Nanobody edits against a bacterial SPOR domain-containing protein

The site on this bacterial SPOR domain-containing protein posed a problem of mixed chemistry. Its helices, strand and loops set aromatic and aliphatic side chains among arginines, aspartates and histidines, so a binder had to cover greasy surface while leaving the polar groups with partners or access to water. All structures and binding effects described here came from computational prediction, and none was measured in an experiment.

The target sequence was: MTYFERLHPWCIIKLLPNCQRIVVARFRSRRDADDHFRVLQRFVKEFTFVIVFDIPPKPTLPKE

The starting binder was a nanobody of 119 residues: QVQLQESGGGLVQPGGSLRLSCAASGFTFSNYLMYWVRQAPEKGLEWVSTISAYGGYEYYKDSVKGRFTVSRDNAKNTLYLQMNSLKPEDAAQYYCATDSHDYSGTEYRGQGTQVTVSS

Predicted complex (target, then binder):
């Protein structure tokens, strides 16, 4: 999960009412993220989407 | 010239399966994210599925998730859509598509292939 997220930092987020947000896609490359974002904007017009760059923080050493 | 040719549509019963193919030419297929859209008579164009340029990441409209599988073979310049457990609401003209990466952002779409689901 976190490893996948660090390797795929380009996120598309669907904005919902009441400031709720859902991650709907992650990509390794910005190019793929931009392409899918354009597809969603063109065909899924009832929702607002945004692209963000999101790398989770480095894991801390586990507590002994 | 970008060319996209869909095939594999037909008539099936509810619960049946079809595999659509899209032959692509005129561009470096492996560089571009590909997607499927469909159009039913009562609705406009509806996004169905997207696959990343390398083919490692796939996204689906919620109503087809678990029933449809998008895939690609970059060596054969071919996009696929495996459709299982077909329902009457899946009946539509299905198009494969890609966007140009120049400043225009132009959508390229094939002529489509018809999927009919009848009892």
């Amino acid at each position: 999960m976190t490893y996948f997220e660090r390797l795929h930092p380009w996120c598309i987020i669907k904005l919902l009412p009441n400031c709720q947000r859902i991650v709907v896609a992650r990509f390794r490359s910005r190019r793929d993220a931009d392409d899918h974002f354009r597809v969603l904007q063109r065909f899924v017009k009832e929702f607002t989407f945004v692209i963000v760059f999101d790398i989770p923080p480095k894991p801390t050493l586990p507590k002994e | 010239q970008v060319q996209l040719q869909e095939s594999g549509g037909g008539l099936v019963q509810p619960g049946g399966s079809l595999r659509l193919s899209c032959a692509a030419s005129g561009f470096t297929f492996s560089n571009y994210l590909m997607y499927w859209v469909r159009q039913a008579p009562e609705k406009g164009l509806e996004w169905v599925s997207t696959i990343s340029a390398y083919g490692g990441y796939e996204y689906y409209k919620d109503s087809v998730k678990g029933r449809f599988t998008v895939s690609r073979d970059n060596a054969k310049n071919t996009l696929y859509l495996q459709m299982n457990s077909l329902k009457p609401e899946d009946a539509a003209q299905y198009y494969c598509a890609t966007d140009s990466h120049d400043y225009s952002g132009t959508e390229y779409r094939g002529q489509g292939t018809q999927v009919t689901v009848s009892s």

Residues were numbered sequentially along each chain, without an antibody numbering scheme. A script chose the edits and built each candidate on the current lead, meaning the best design up to that point.

The first candidate combined N31Q and Y35I in CDR1 and, relative to the starting design, was predicted to bind worse. Binder Y35 had rested against target V39 and hydrogen-bonded to target R42, while binder N31 had only grazed target R31. The candidate could not be placed reliably on the target. Isoleucine lacks the reach and hydroxyl of tyrosine, which may have mattered, but the effects of the two edits could not be separated. Neither was kept.

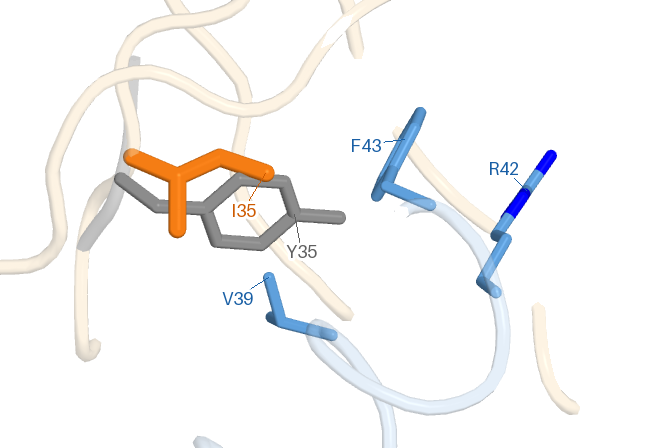
Binder edit Y35I, with the old side chain in gray, the new one in orange and target V39, R42 and F43 in blue. The close-ups each come from a single predicted structure, whose polar contacts are dashed; the text follows the consensus of the predictions, so the two can differ.

D99L in CDR3, compared with the starting design, was predicted to enhance affinity. The aspartate had formed a salt bridge with target R42, whereas the leucine lay against target R38, and binder Y35 also lost its hydrogen bond to R42. Arginine has a hydrocarbon stem beneath its charged tip, and covering it may have paid better in this setting than stripping water from a carboxylate. This candidate became the current lead.

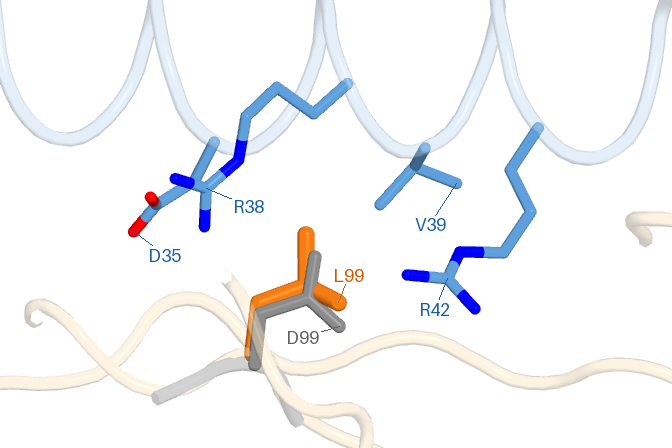
Binder edit D99L beside target D35, R38, V39 and R42.

Relative to the current lead, S52W with Y59W in CDR2 greatly weakened the modelled association. Binder S52 had touched target F27, and binder Y59 had covered target V24, A25 and F27 while hydrogen-bonding to the backbone of target R26. No dependable pose emerged with the tryptophans. Two bulky rings around the same phenylalanine may have crowded the strand, although either alone could have been responsible. Both edits were dropped.

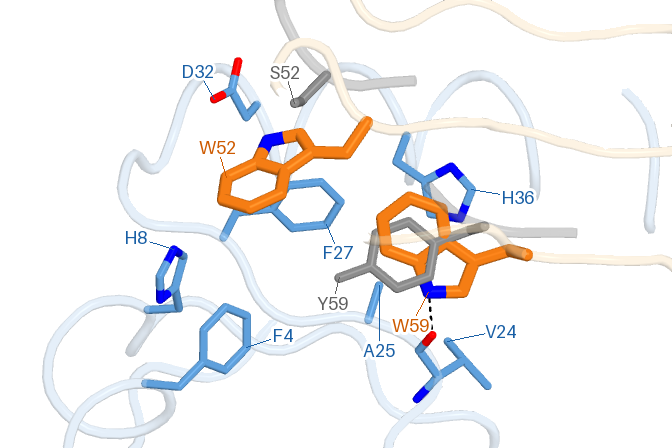
Binder edits Y59W and S52W with target F4, H8, V24, A25, F27, D32 and H36.

With S104T in CDR3, the binder was expected to bind about as well as the current lead. Neither serine nor threonine held a lasting contact with the target, so the added methyl group presumably had little to act on. Binder S52 lost its contact with target F27 at no evident cost. The lead stayed as it was.

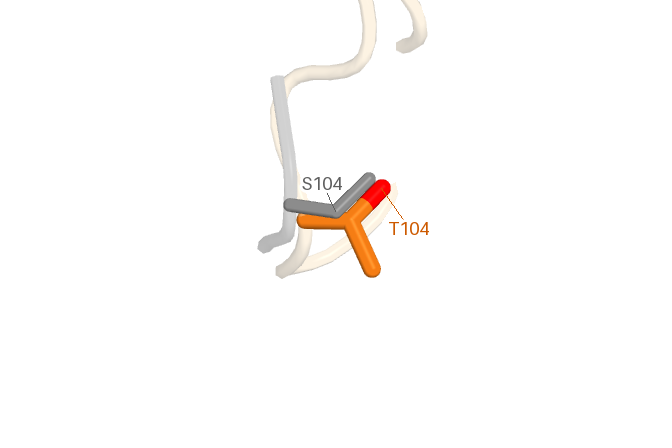
Binder edit S104T, with no target residue near enough to be drawn.

T50L in CDR2, compared with the current lead, was predicted to reduce affinity sharply. The threonine had both pressed against target H36 and hydrogen-bonded to it, and the leucine candidate had no reliable placement. Leucine removes the hydroxyl and adds bulk, a likely mismatch for a close polar contact with histidine. The edit was discarded.

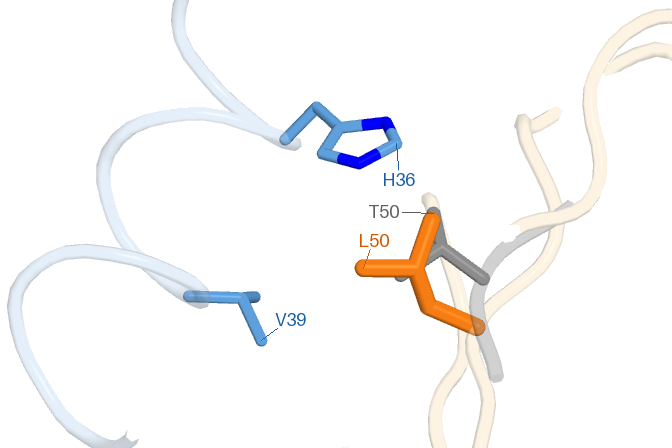
Binder edit T50L next to target H36 and V39.

Y59R left the computed association far weaker than that of the current lead. The tyrosine had lain across target V24, A25 and F27 and bonded to the backbone of target R26, but with arginine the arrangement of the complex was uncertain. Arginine can donate hydrogen bonds, yet its flexible, charged chain was probably a poor substitute for a flat ring on this nonpolar patch. The binder kept Y59.

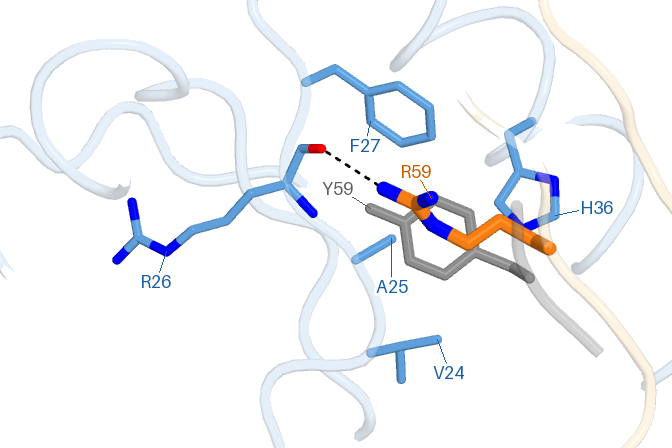
Binder edit Y59R with target V24, A25, R26, F27 and H36.

Relative to the current lead, the candidate with G55D in CDR2 was predicted to bind far better. The glycine had made no steady contact, while the aspartate hydrogen-bonded to target H8, which lost its bond to binder Y57. Nearby, binder S52 gained contact with target D32, and binder Y54 with target R28 and S29, although framework W47 drew away from target L40 and V44. The benefit may therefore have come from a closer seating of the whole loop as well as from the new bond. G55D joined D99L in the lead.

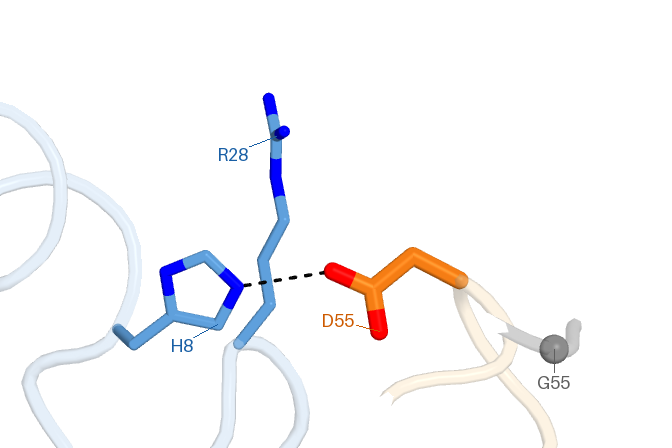
Binder edit G55D near target H8 and R28, with the old binder laid onto the new pose.

T50S in CDR2 with S100R in CDR3 was predicted to reduce affinity compared with the current lead. Binder S50 only brushed target H36 and V39, without the threonine's hydrogen bond to H36. Binder position 100 went from a glancing contact with target R38 to a backbone hydrogen bond. Binder D55 also shifted from target H8 to the backbone of target R28. The threonine's methyl group may have helped to aim its hydroxyl, but T50S was not tested alone. Neither edit was carried forward.

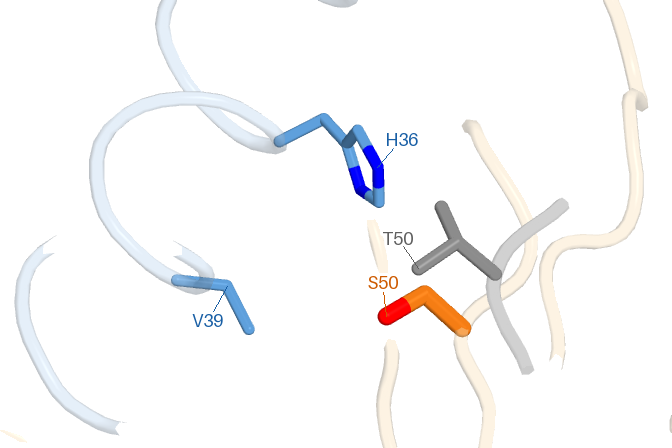
Binder edit T50S beside target H36 and V39.

Relative to the current lead, L33V in CDR1 greatly weakened the predicted association. Leucine had spanned target F27, D32, D35 and H36, whereas valine reached only the aspartates. Binder S52 also lost target F27, and binder D55 lost its bond to target H8. Valine is just one carbon smaller, which suggested that this position needed enough length to fill the space against the helix. The edit was rejected.

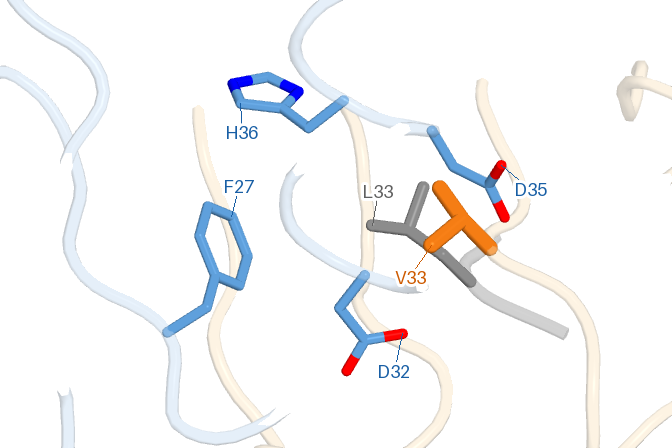
Binder edit L33V with target F27, D32, D35 and H36.

The candidate carrying D55E and L99Y was expected to bind worse than the current lead. Binder E55 kept the hydrogen bond to target H8 and added a salt bridge with target R28. Binder L99 had by now been lying against target D35 and R38, and the tyrosine met target R38 and V39 instead, while binder G105 lost a backbone hydrogen bond to target R42. With other contacts gained at binder W47 and Y57, the interface did not clearly explain the decline. Both edits were set aside.

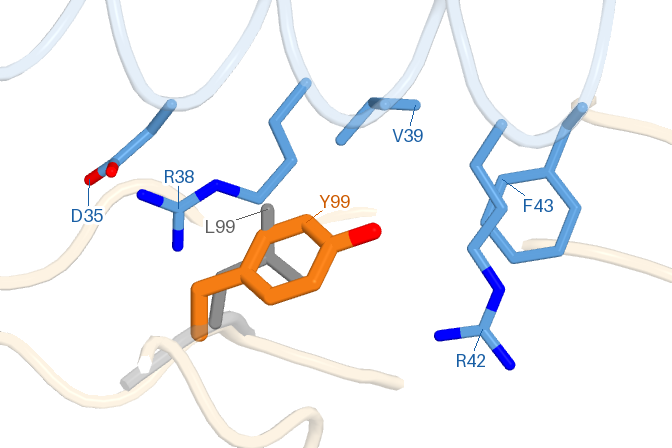
Binder edit L99Y among target D35, R38, V39, R42 and F43.

Y103D in CDR3, compared with the current lead, was predicted to leave affinity about the same. Neither residue engaged the target steadily. Elsewhere, binder E107 gained a salt bridge with target R42 and binder W47 regained target L40 and V44, but these additions brought no clear advantage, and the lead was unchanged.

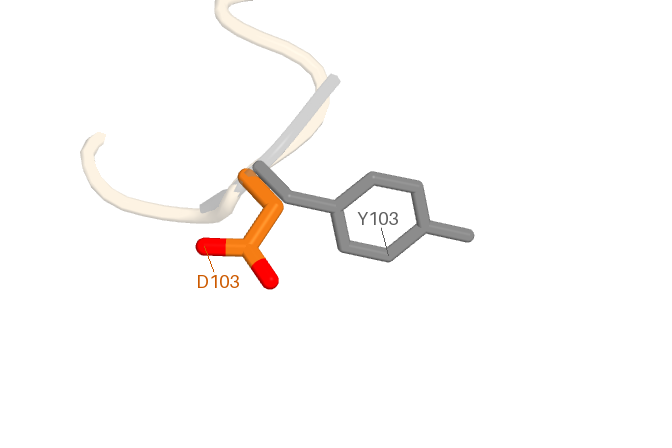
Binder edit Y103D, with no target residue close enough to appear.

Relative to the current lead, S30R in CDR1 with Y57E in CDR2 strengthened the modelled association. Binder position 30 had no stable contact before or after. Binder Y57 had touched target F4, and the glutamate kept that contact while also lying against target H8 and hydrogen-bonding to it. Binder W47 recovered target L40 and V44. The direct gains were at position 57, but a longer-range effect of the new arginine could not be excluded. Both edits entered the lead.

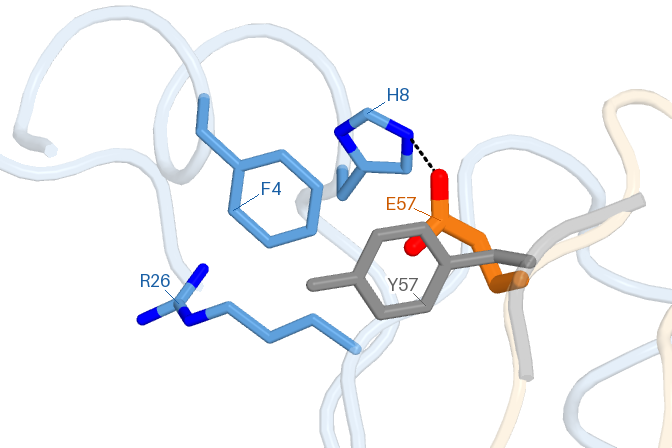
Binder edit Y57E near target F4, H8 and R26.

With L33I, the binder was predicted to bind about as well as the current lead. Isoleucine met target D32, D35 and H36, just as leucine did in this lead. Since isoleucine branches next to the backbone as valine does, the earlier loss with valine more likely reflected size than branching. The binder retained L33.

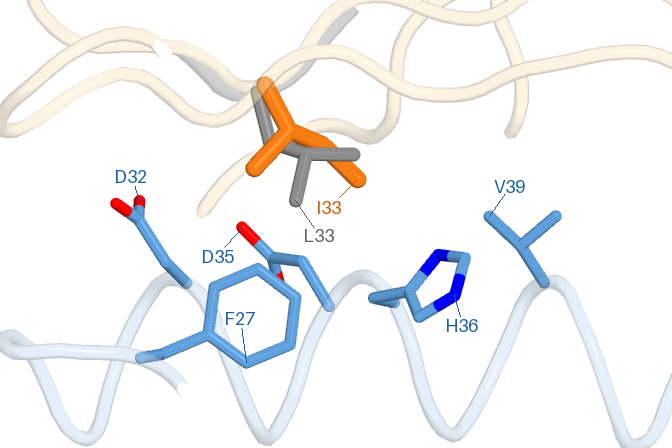
Binder edit L33I with target F27, D32, D35, H36 and V39.

E57L, compared with the current lead, was predicted to roughly preserve affinity. Leucine stayed against target F4 and H8 but could not make the glutamate's hydrogen bond to H8. Neither that bond nor the negative charge seemed essential here, perhaps because nonpolar contact made up the difference. E57 remained in the lead.

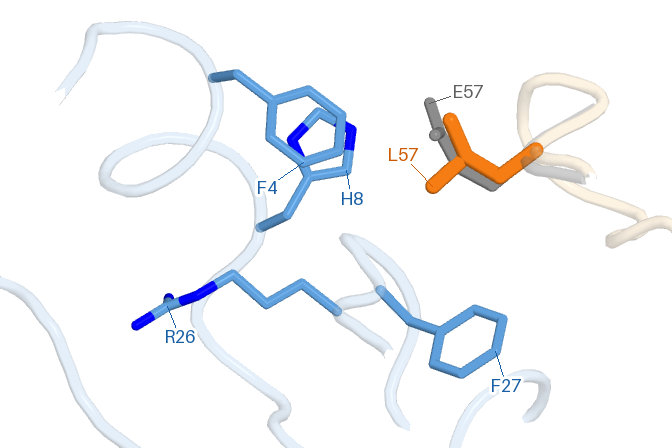
Binder edit E57L beside target F4, H8, R26 and F27.

Together, Y35R and Y59L severely weakened the computed association relative to the current lead. Binder Y35 had covered target V39 and F43, and binder Y59 had held the target strand from V24 to F27. The candidate yielded no trustworthy pose. One edit brought charge to a greasy patch and the other removed a hydrogen-bonding ring, so either or both could have done the harm. Neither was kept.

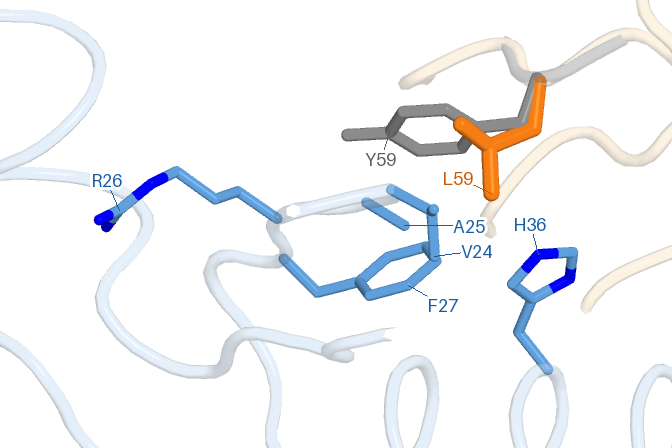
Binder edit Y59L with target V24, A25, R26, F27 and H36, the variant laid onto the earlier design's pose.

Relative to the current lead, the Y35N candidate was expected to bind worse. Asparagine still touched target V39 but fell short of target F43, and binder W47 lost target V39, L40 and F43. New contacts from CDR3 to target R38, V39 and R42 did not compensate. The tyrosine ring probably both covered the hydrophobic patch and supported the neighbouring tryptophan. The edit was dropped.

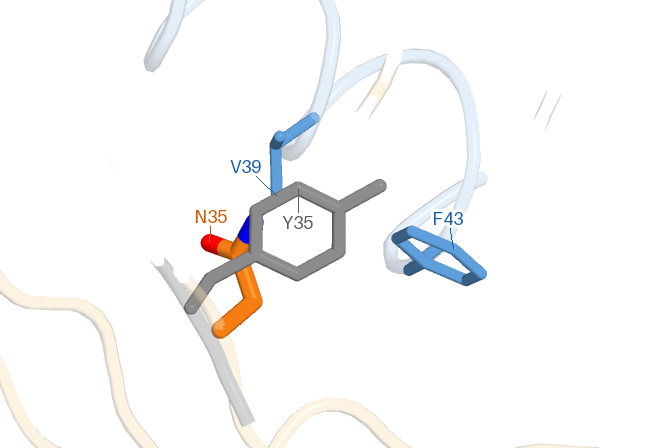
Binder edit Y35N next to target V39 and F43.

L99D, which restored the starting residue, was predicted to leave affinity close to that of the current lead. In place of the leucine's contacts with target D35 and R38, the aspartate formed salt bridges with target R38 and R42, and binder Y35 regained its hydrogen bond to R42. The earlier advantage of leucine thus appeared to depend on the surrounding interface, possibly because aspartate could now pair with R38 as well. The lead kept L99.

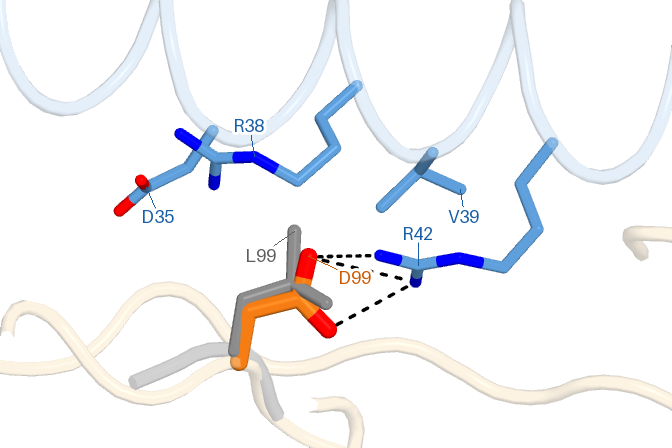
Binder edit L99D with target D35, R38, V39 and R42.

The best design overall carried S30R, G55D, Y57E and D99L, and was predicted to bind far better than the start. Its sequence was: QVQLQESGGGLVQPGGSLRLSCAASGFTFRNYLMYWVRQAPEKGLEWVSTISAYDGEEYYKDSVKGRFTVSRDNAKNTLYLQMNSLKPEDAAQYYCATLSHDYSGTEYRGQGTQVTVSS

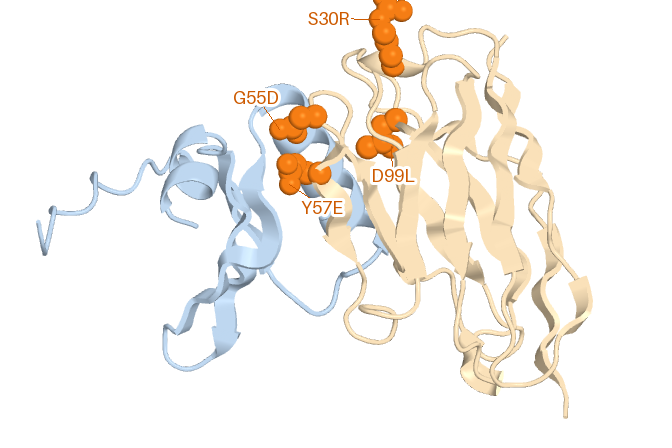
The whole final complex, with the target in pale blue, the binder in pale orange and the side chains that differ from the start as orange spheres.

In this confidently modelled complex, aromatic binder residues covered the target's nonpolar patches. The predictions favored tyrosine at binder position 59, lying on the target strand and bonding to its backbone, and tyrosine at position 35, over target V39 and F43. Framework V37, L45 and W47, which were never edited, completed the cover of F43. Beside target H36, the favored binder residues were the small, hydrogen-bonding threonine at position 50 and leucine or isoleucine at position 33.

Around that core, the predictions favored aspartate at binder position 55, bonded to target H8, with the adjoining CDR2 residues seated against target R28, S29 and D32. Binder H101 and G105, also unedited, supplied hydrogen bonds along the target helix. Binder position 57 accepted glutamate or leucine, position 99 accepted leucine or aspartate in the final setting, and the edits at 103 and 104 made little difference. The predictions argued against shortening binder residue 33, putting a bulky nonpolar group at 50 or giving up the tyrosines at 35 and 59, and an added salt bridge was not in itself a sign of better predicted binding.